Editing a nanobody against ribonuclease VapC22

The target is ribonuclease VapC22: MQNINNGLVLDTHVLLWSLLQPEELSEQIKHKINLAQENSQLFLSSISLWEIAILNFKKRINIYKPIKDFLNSITNINGLSIKDISPEIAAESISLMDDFHGAPADRIIVATVKCLGATLLTRDQKILNWAKLGHIKSISI

The starting nanobody, numbered sequentially rather than by an antibody scheme, is: QLQLVESGGGLVQAGGSMRLSCAASRNITLYDMGWHRQAPGKQRELVAKIWGLFNSYADSVKGRFTISRDNTKNTVYLQMNSLKVEDTAVYYCAADSIEDTDEYWGQGTQVTVSS

A model of the two together, with the target as the first chain:
């Protein structure tokens, strides 16, 4: 059980890859996700549900079933915990100033990772570069 | 249209094991696949789901049943271990597409657990 002491947070796109295009993920990444799920240490920020709705609204992804039903299915995944935006997470998201230049949703996700002491799974190179300065633990996919 | 065909059911002794298969007529990557069951006189209930990398289970079967898939064979499996008489039911394979509101169901396979 190495390298994910307090759990694993998926960013929005990693969640979508896990659901819709799992073959695009390496076996090592799939193993990390499944292990975190088995230990109930797999997390998703509630802001990611909103991001998915926006992506579908803007036709950047195509979900032809009712979006509410799709999002409900995500919240029903066993071993995946949805983390709401607590006062602590909201406050932390604005303390990322200086070198962090992310969209509001990215700020919330990163703040969630930081408050949980978890590890972020992402492909976003700007977030990865910022994280390696010591701000959060992250894993590139 | 997607067609689902279950197989592998039958009679098994309590404490035994059985594996159900659900063969799909086409690629199932974009489907939320699941197993449901219906015991005599009861409502149909969800047993297990698989969607992408993720699995979920009814509380009554956690630790005993495992859902899996083989994408090269377009097949979903339900491995059932430590079977109990209460697991006796007709087991149905089901699929929900994210591309439309259609639900797809197999014909069902009988599982009978004897004491």
């Amino acid at each position: 059980m190495q390298n994910i002491n307090n759990g694993l947070v998926l960013d929005t796109h990693v969640l979508l890859w896990s659901l819709l295009q799992p073959e695009e993920l390496s076996e090592q990444i799939k193993h990390k996700i499944n292990l975190a799920q088995e230990n109930s240490q797999l997390f998703l920020s509630s802001i990611s549900l909103w991001e998915i709705a926006i992506l579908n609204f803007k036709k950047r992804i195509n979900i032809y079933k009712p979006i509410k039903d799709f999002l409900n299915s995500i919240t029903n995944i066993n071993g995946l915990s949805i983390k709401d935006i607590s006062p602590e997470i909201a406050a932390e998201s604005i303390s990322l100033m200086d070198d962090f230049h992310g969209a509001p949703a990215d700020r919330i996700i990163v703040a969630t990772v930081k408050c949980l002491g978890a590890t972020l799974l992402t492909r976003d190179q700007k977030i990865l570069n910022w994280a390696k300065l010591g701000h959060i633990k992250s894993i590139s996919i | 249209q997607l067609q689902l065909v279950e197989s592998g059911g039958g009679l098994v002794q309590a404490g035994g094991s059985m594996r159900l298969s659900c063969a799909a007529s086409r690629n199932i990557t974009l489907y939320d696949m699941g197993w449901h069951r219906q015991a005599p006189g009861k409502q149909r209930e969800l047993v297990a789901k698989i969607w992408g990398l993720f699995n979920s289970y009814a509380d009554s079967v956690k630790g005993r049943f495992t859902i899996s898939r083989d994408n090269t064979k377009n097949t979903v499996y339900l491995q059932m271990n430590s079977l109990k008489v209460e697991d006796t039911a007709v087991y149905y394979c089901a699929a929900d597409s994210i591309e439309d509101t259609d639900e797809y169901w197999g014909q069902g396979t009988q599982v009978t657990v004897s004491s």

Every structure and binding verdict here is a computed prediction, not a measurement.

1. Binder L53 hydrogen-bonds to the backbone of target S18 and rests against P22, K30 and I33, while binder S97 grazes target K65. Does L53S with S97D damage the interface? Yes, predicted binding suffers, and no reliable pose emerges. Serine may be too small to replace leucine, but either edit could be responsible. The starting design remains the template.

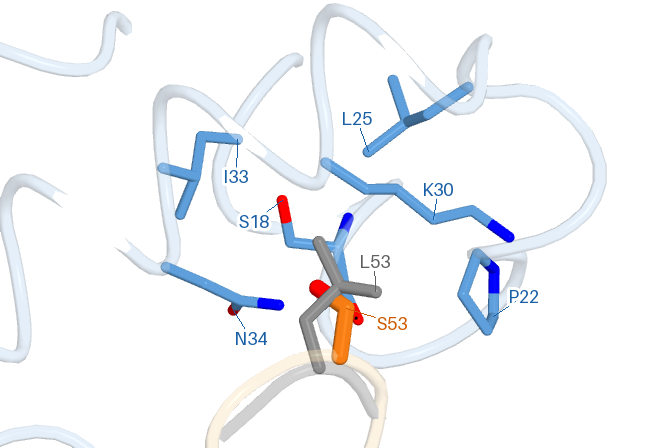
L53S, with the old side chain gray and the new one orange, near target S18, P22, K30 and I33 in blue. The close-ups each come from a single predicted structure, whose polar contacts are dashed; the description keeps to bonds found in a majority of the models.

2. Binder E99 only brushes target Y64 and K65. Is E99V bad news for binding? No, the prediction is good news, and the edit joins the template. Valine pairs its backbone with both residues, and binder S97 gains a backbone hydrogen bond to target K65. Valine's branching probably favors the extended shape this pairing needs.

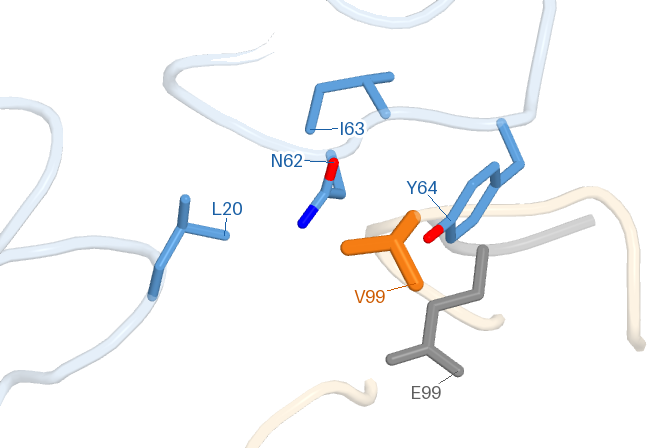
E99V near target N62, I63 and Y64.

3. Binder D100 makes a backbone hydrogen bond to target K65. Is D100S an upgrade or a downgrade? Neither; it is a predicted sideways move, and the template stays. Serine only skims target Y64 and K65, and binder W51 loses target F70, so the lost contacts seem dispensable.

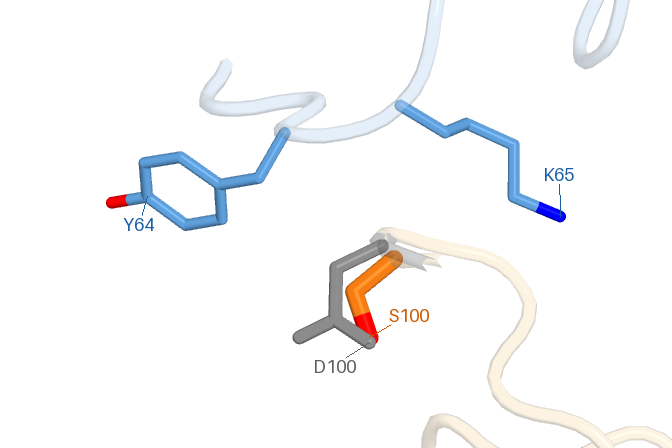
D100S beside target Y64 and K65.

4. Binder V99 pairs with the backbone of target Y64 and K65. Does binding get worse or better with V99I? Neither, by prediction, so valine stays. Isoleucine keeps the pairing and leans on Y64, suggesting that the branched shape they share matters more than the extra contact.

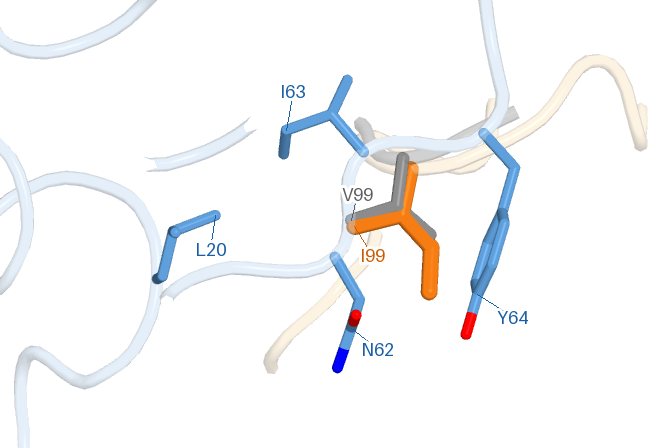
V99I near target N62, I63 and Y64.

5. Binder W51 lies against target L19, F70, S73, I74 and I77, and binder D100 bonds to target K65. Does W51R with D100G harm the interface? Yes, predicted binding suffers greatly, leaving no dependable pose. A charge on this greasy patch is a plausible cause, though glycine's flexibility may contribute.

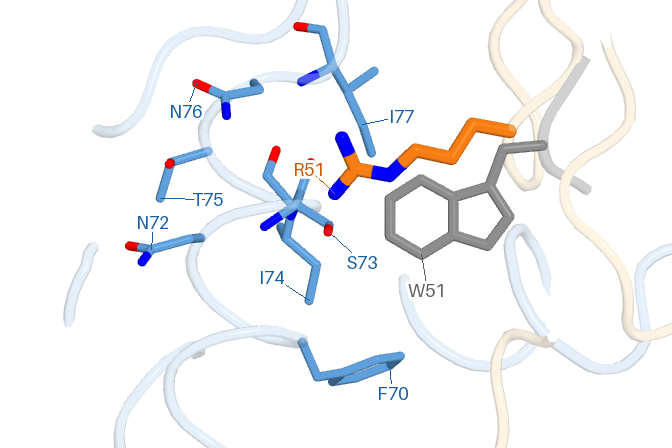
W51R, laid onto the earlier design's pose, near target F70, S73, I74 and I77.

6. Binder G52 sits lightly against target S18, L19 and P22. Is G52F bad news? Yes, the prediction is very bad news. The binder finds no convincing placement, perhaps because the ring lacks room or the loop needs glycine's backbone freedom.

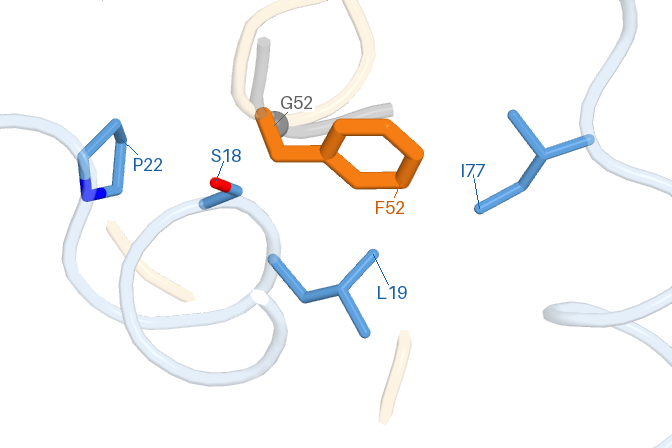
G52F beside target S18, L19 and P22.

7. Binder F54 nestles among target L15, S18, L19, I33, Q37, L42 and I77. Is F54H an upgrade or a downgrade? A predicted downgrade. Histidine hydrogen-bonds to S18 and Q37 but packs against only S18, L19 and I77. Although new contacts form with target N76 and N78, binder V99 loses its backbone pairing and binder K49 nears the like-charged target K65. A polar ring probably suits this largely oily pocket less well.

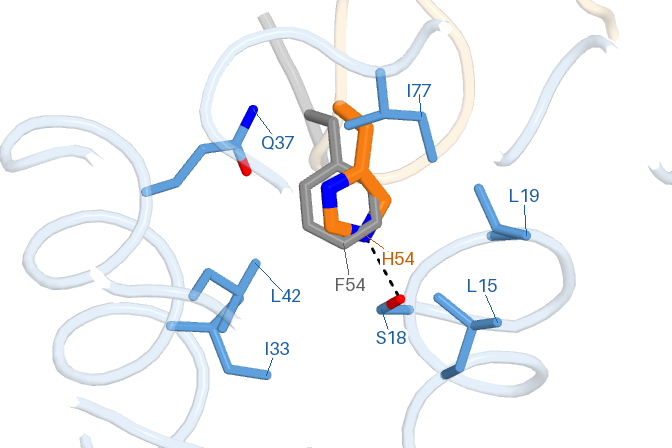
F54H among target S18, L19, Q37 and I77.

8. Binder V99 holds target Y64 and K65 through its backbone. Does binding get worse or better with V99Y? Worse, the prediction says. Tyrosine keeps those bonds and adds contact with target N62 and Y64, so the contacts do not explain the decline.

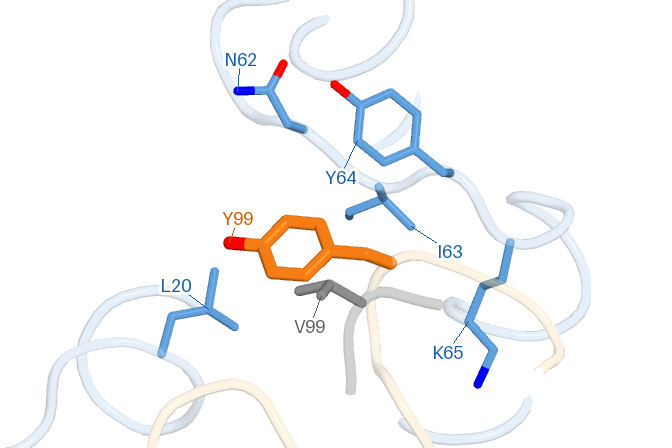
V99Y near target N62, Y64 and K65.

9. Binder D100 still has its backbone bond to target K65. Does D100W damage the interface? No, predicted binding holds, and the template is unchanged. The bond goes, while tryptophan and binder V99 both settle against target Y64. Position 100 appears tolerant of very different side chains.

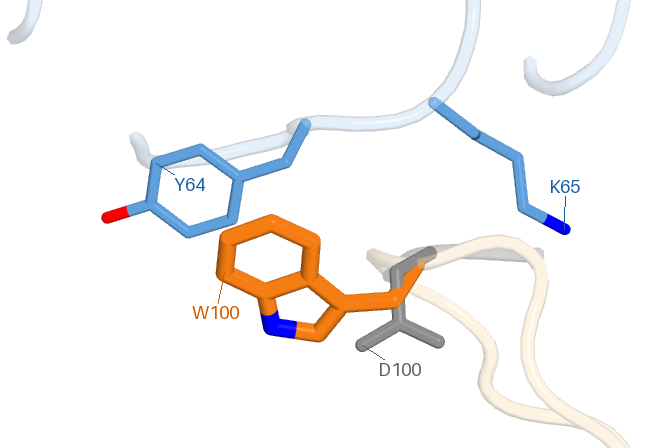
D100W beside target Y64 and K65.

10. Binder F54 fills the pocket around target L15, L19, L42 and I77. Is F54T bad news for binding? Yes, it is predicted to be far worse, with no trustworthy pose. Threonine is probably too small and polar to stand in for the ring.

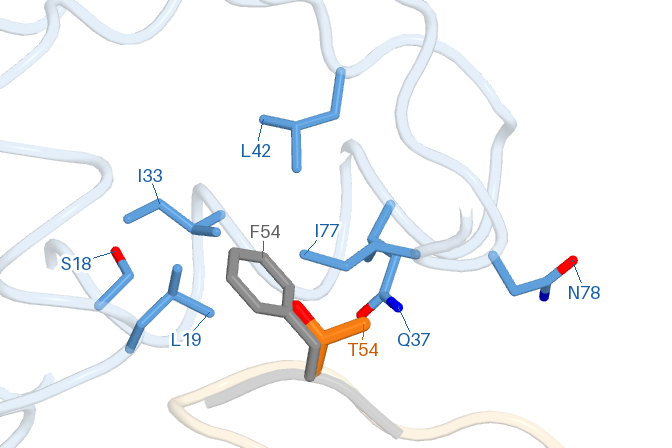
F54T, laid onto the earlier design's pose, near target L19, L42 and I77.

11. With binder F54 in that same pocket, is F54I an upgrade or a downgrade? A large predicted downgrade, again without a reliable pose. Isoleucine is hydrophobic too, so the pocket seems to need phenylalanine's size or flat shape as well.

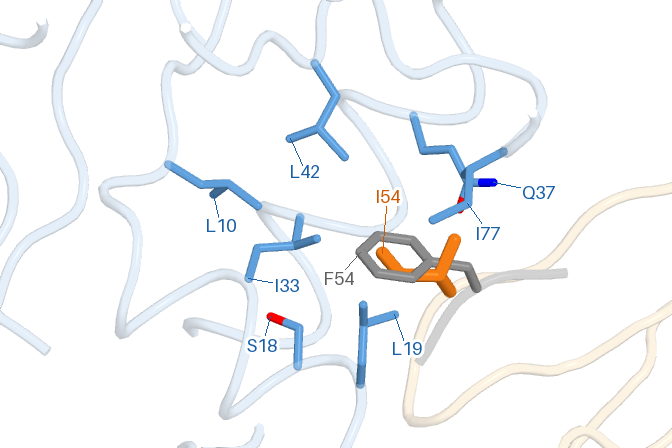
F54I among target L19, I33, L42 and I77.

12. Binder W51 covers the patch around target L19, F70 and I77, while binder N55 and D100 make backbone bonds to target Q37 and K65, respectively. Does binding get worse or better with W51M, N55K and D100S? Far better, by prediction, and all three enter the template. Methionine keeps target L19, S73 and I77, lysine keeps the Q37 bond, and serine makes only glancing contact. Binder I98 gains a backbone bond to target K65, while binder F54 loses target I33. Flexible methionine may fit the patch more easily, but no edit can take sole credit, and D100S alone was neutral.

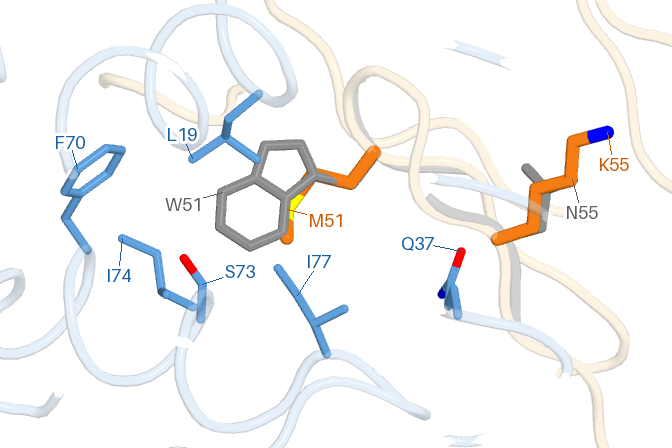
W51M and N55K near target L19, Q37, S73 and I77.

13. Binder L53 bonds to the backbone of target S18 and touches K30 and I33, while binder K55 bonds to target Q37. Does L53I with K55H harm the interface? No, predicted binding benefits, and both are carried forward. The old contacts persist, isoleucine adds a backbone bond to target N34, histidine rests on target E38, and binder T29 meets target P22. The loop may fit this helix more closely, through either edit or both.

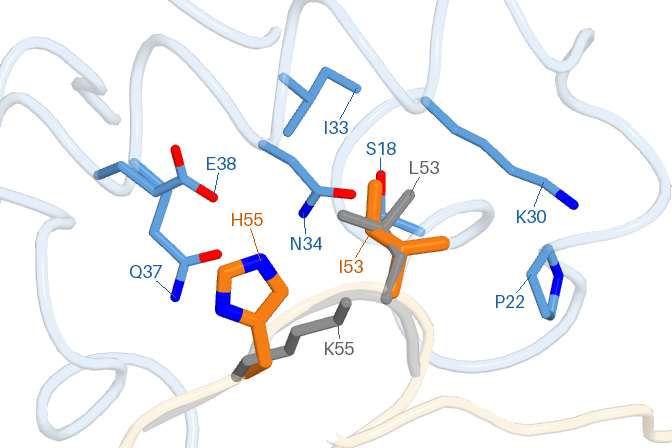
L53I and K55H near target S18, N34, Q37 and E38.

14. Binder S97 scarcely reaches target K65. Is S97T bad news? Yes, predicted binding falls sharply. Threonine's own contact is just as faint, but binder T29, L30 and M51 lose target P22, L20 and S73, respectively, while binder I53 and I98 pick up contacts. The added methyl may shift how the loops sit.

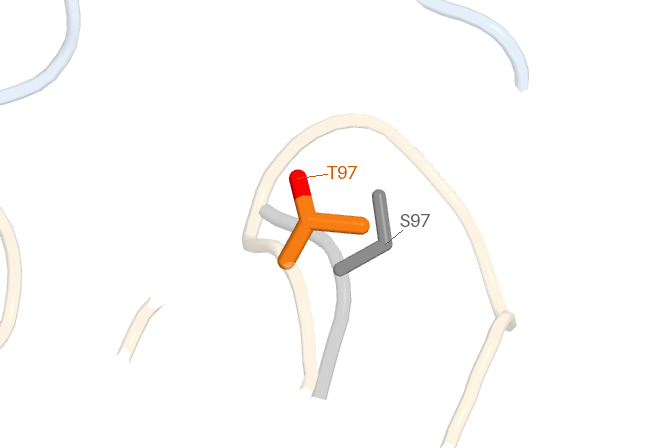
S97T, with no target residue close enough to be drawn.

15. Binder T29 touches target P22, binder F54 fills its pocket, and binder H55 engages target Q37 and E38. Are T29E, F54L and H55N together an upgrade or a downgrade? A steep predicted downgrade. Glutamate finds no lasting contact, leucine reaches only target Q37 and I77, and asparagine keeps the Q37 bond but loses E38. Binder L30 and I98 lose contacts too. An underfilled pocket would fit the earlier trials, though the edits cannot be separated.

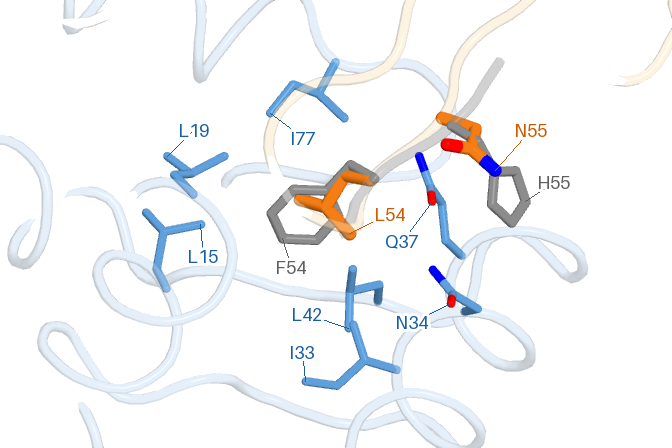
F54L and H55N near target L19, Q37, L42 and I77.

16. Binder G52 just grazes target S18 and L19. Does binding get worse or better with G52K? Much worse, the prediction says. Lysine presses on target L19 and P22, but binder T29, L30 and M51 lose contacts, despite gains at binder F54 and S97. As with phenylalanine, bulk here probably disturbs the fit.

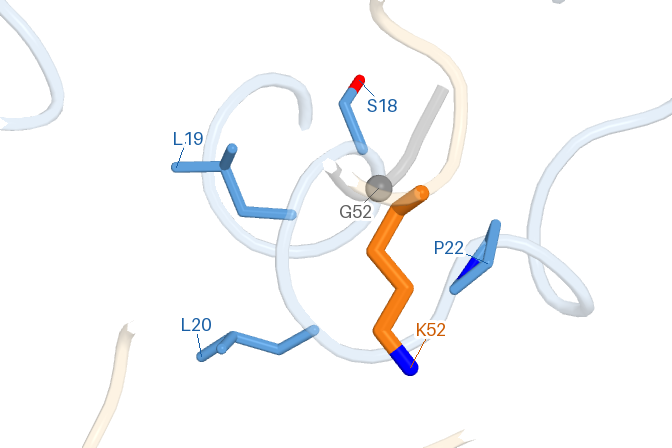
G52K beside target S18, L19, L20 and P22.

17. Binder L30 touches target L20, binder I53 engages target S18, K30, I33 and N34, and binder F54 occupies its pocket. Do L30W, I53T and F54L damage the interface? Yes, predicted binding suffers badly, and no credible pose remains. Losing the phenyl ring is again a suspect, but the other edits may share the blame.

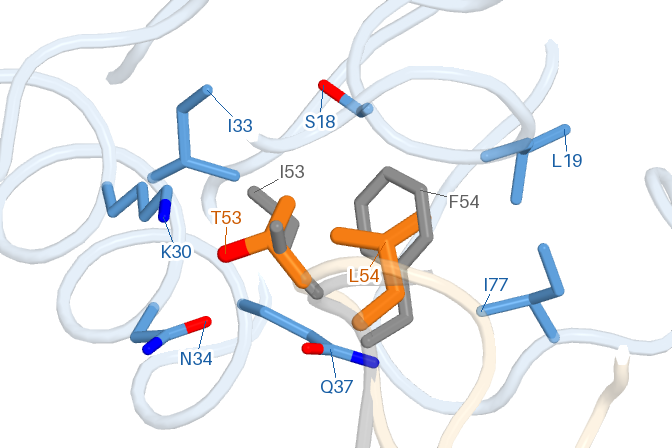
F54L and I53T near target S18, L19, I33 and I77.

The best design is the template from trial 13, which carries W51M, L53I, N55H, E99V and D100S and is predicted to bind far better than the start: QLQLVESGGGLVQAGGSMRLSCAASRNITLYDMGWHRQAPGKQRELVAKIMGIFHSYADSVKGRFTISRDNTKNTVYLQMNSLKVEDTAVYYCAADSIVSTDEYWGQGTQVTVSS

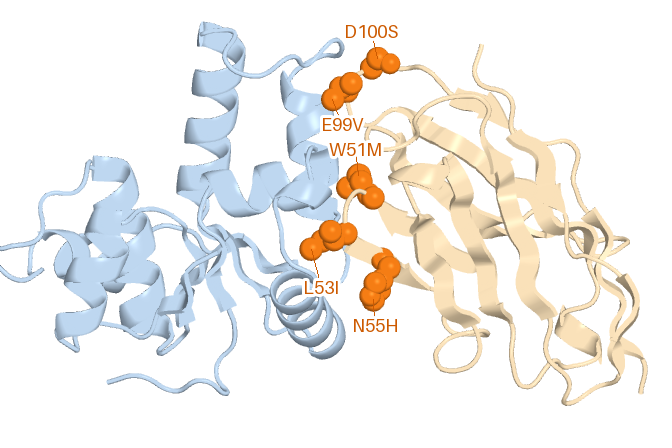
The whole final complex, with the target pale blue, the binder pale orange and the side chains that differ from the start as orange spheres.

Against VapC22, the predictions favor a hydrophobic CDR2 loop built around binder F54, whose ring sits among target L15, L19, L42 and I77. Around it they favor glycine at 52, a nonpolar residue such as methionine at 51, and isoleucine at 53 with histidine at 55, though the last three were tested only in combinations. In CDR3, they favor valine or isoleucine at 99, pairing with the backbone of target Y64 and K65, while binder I98 rests on target F70. Binder position 100 is forgiving.

The predictions argue against replacing binder F54, adding bulk at 52, or placing threonine at 97 or tyrosine at 99. Less certainly, they disfavor a charge at 51 and small polar residues at 53.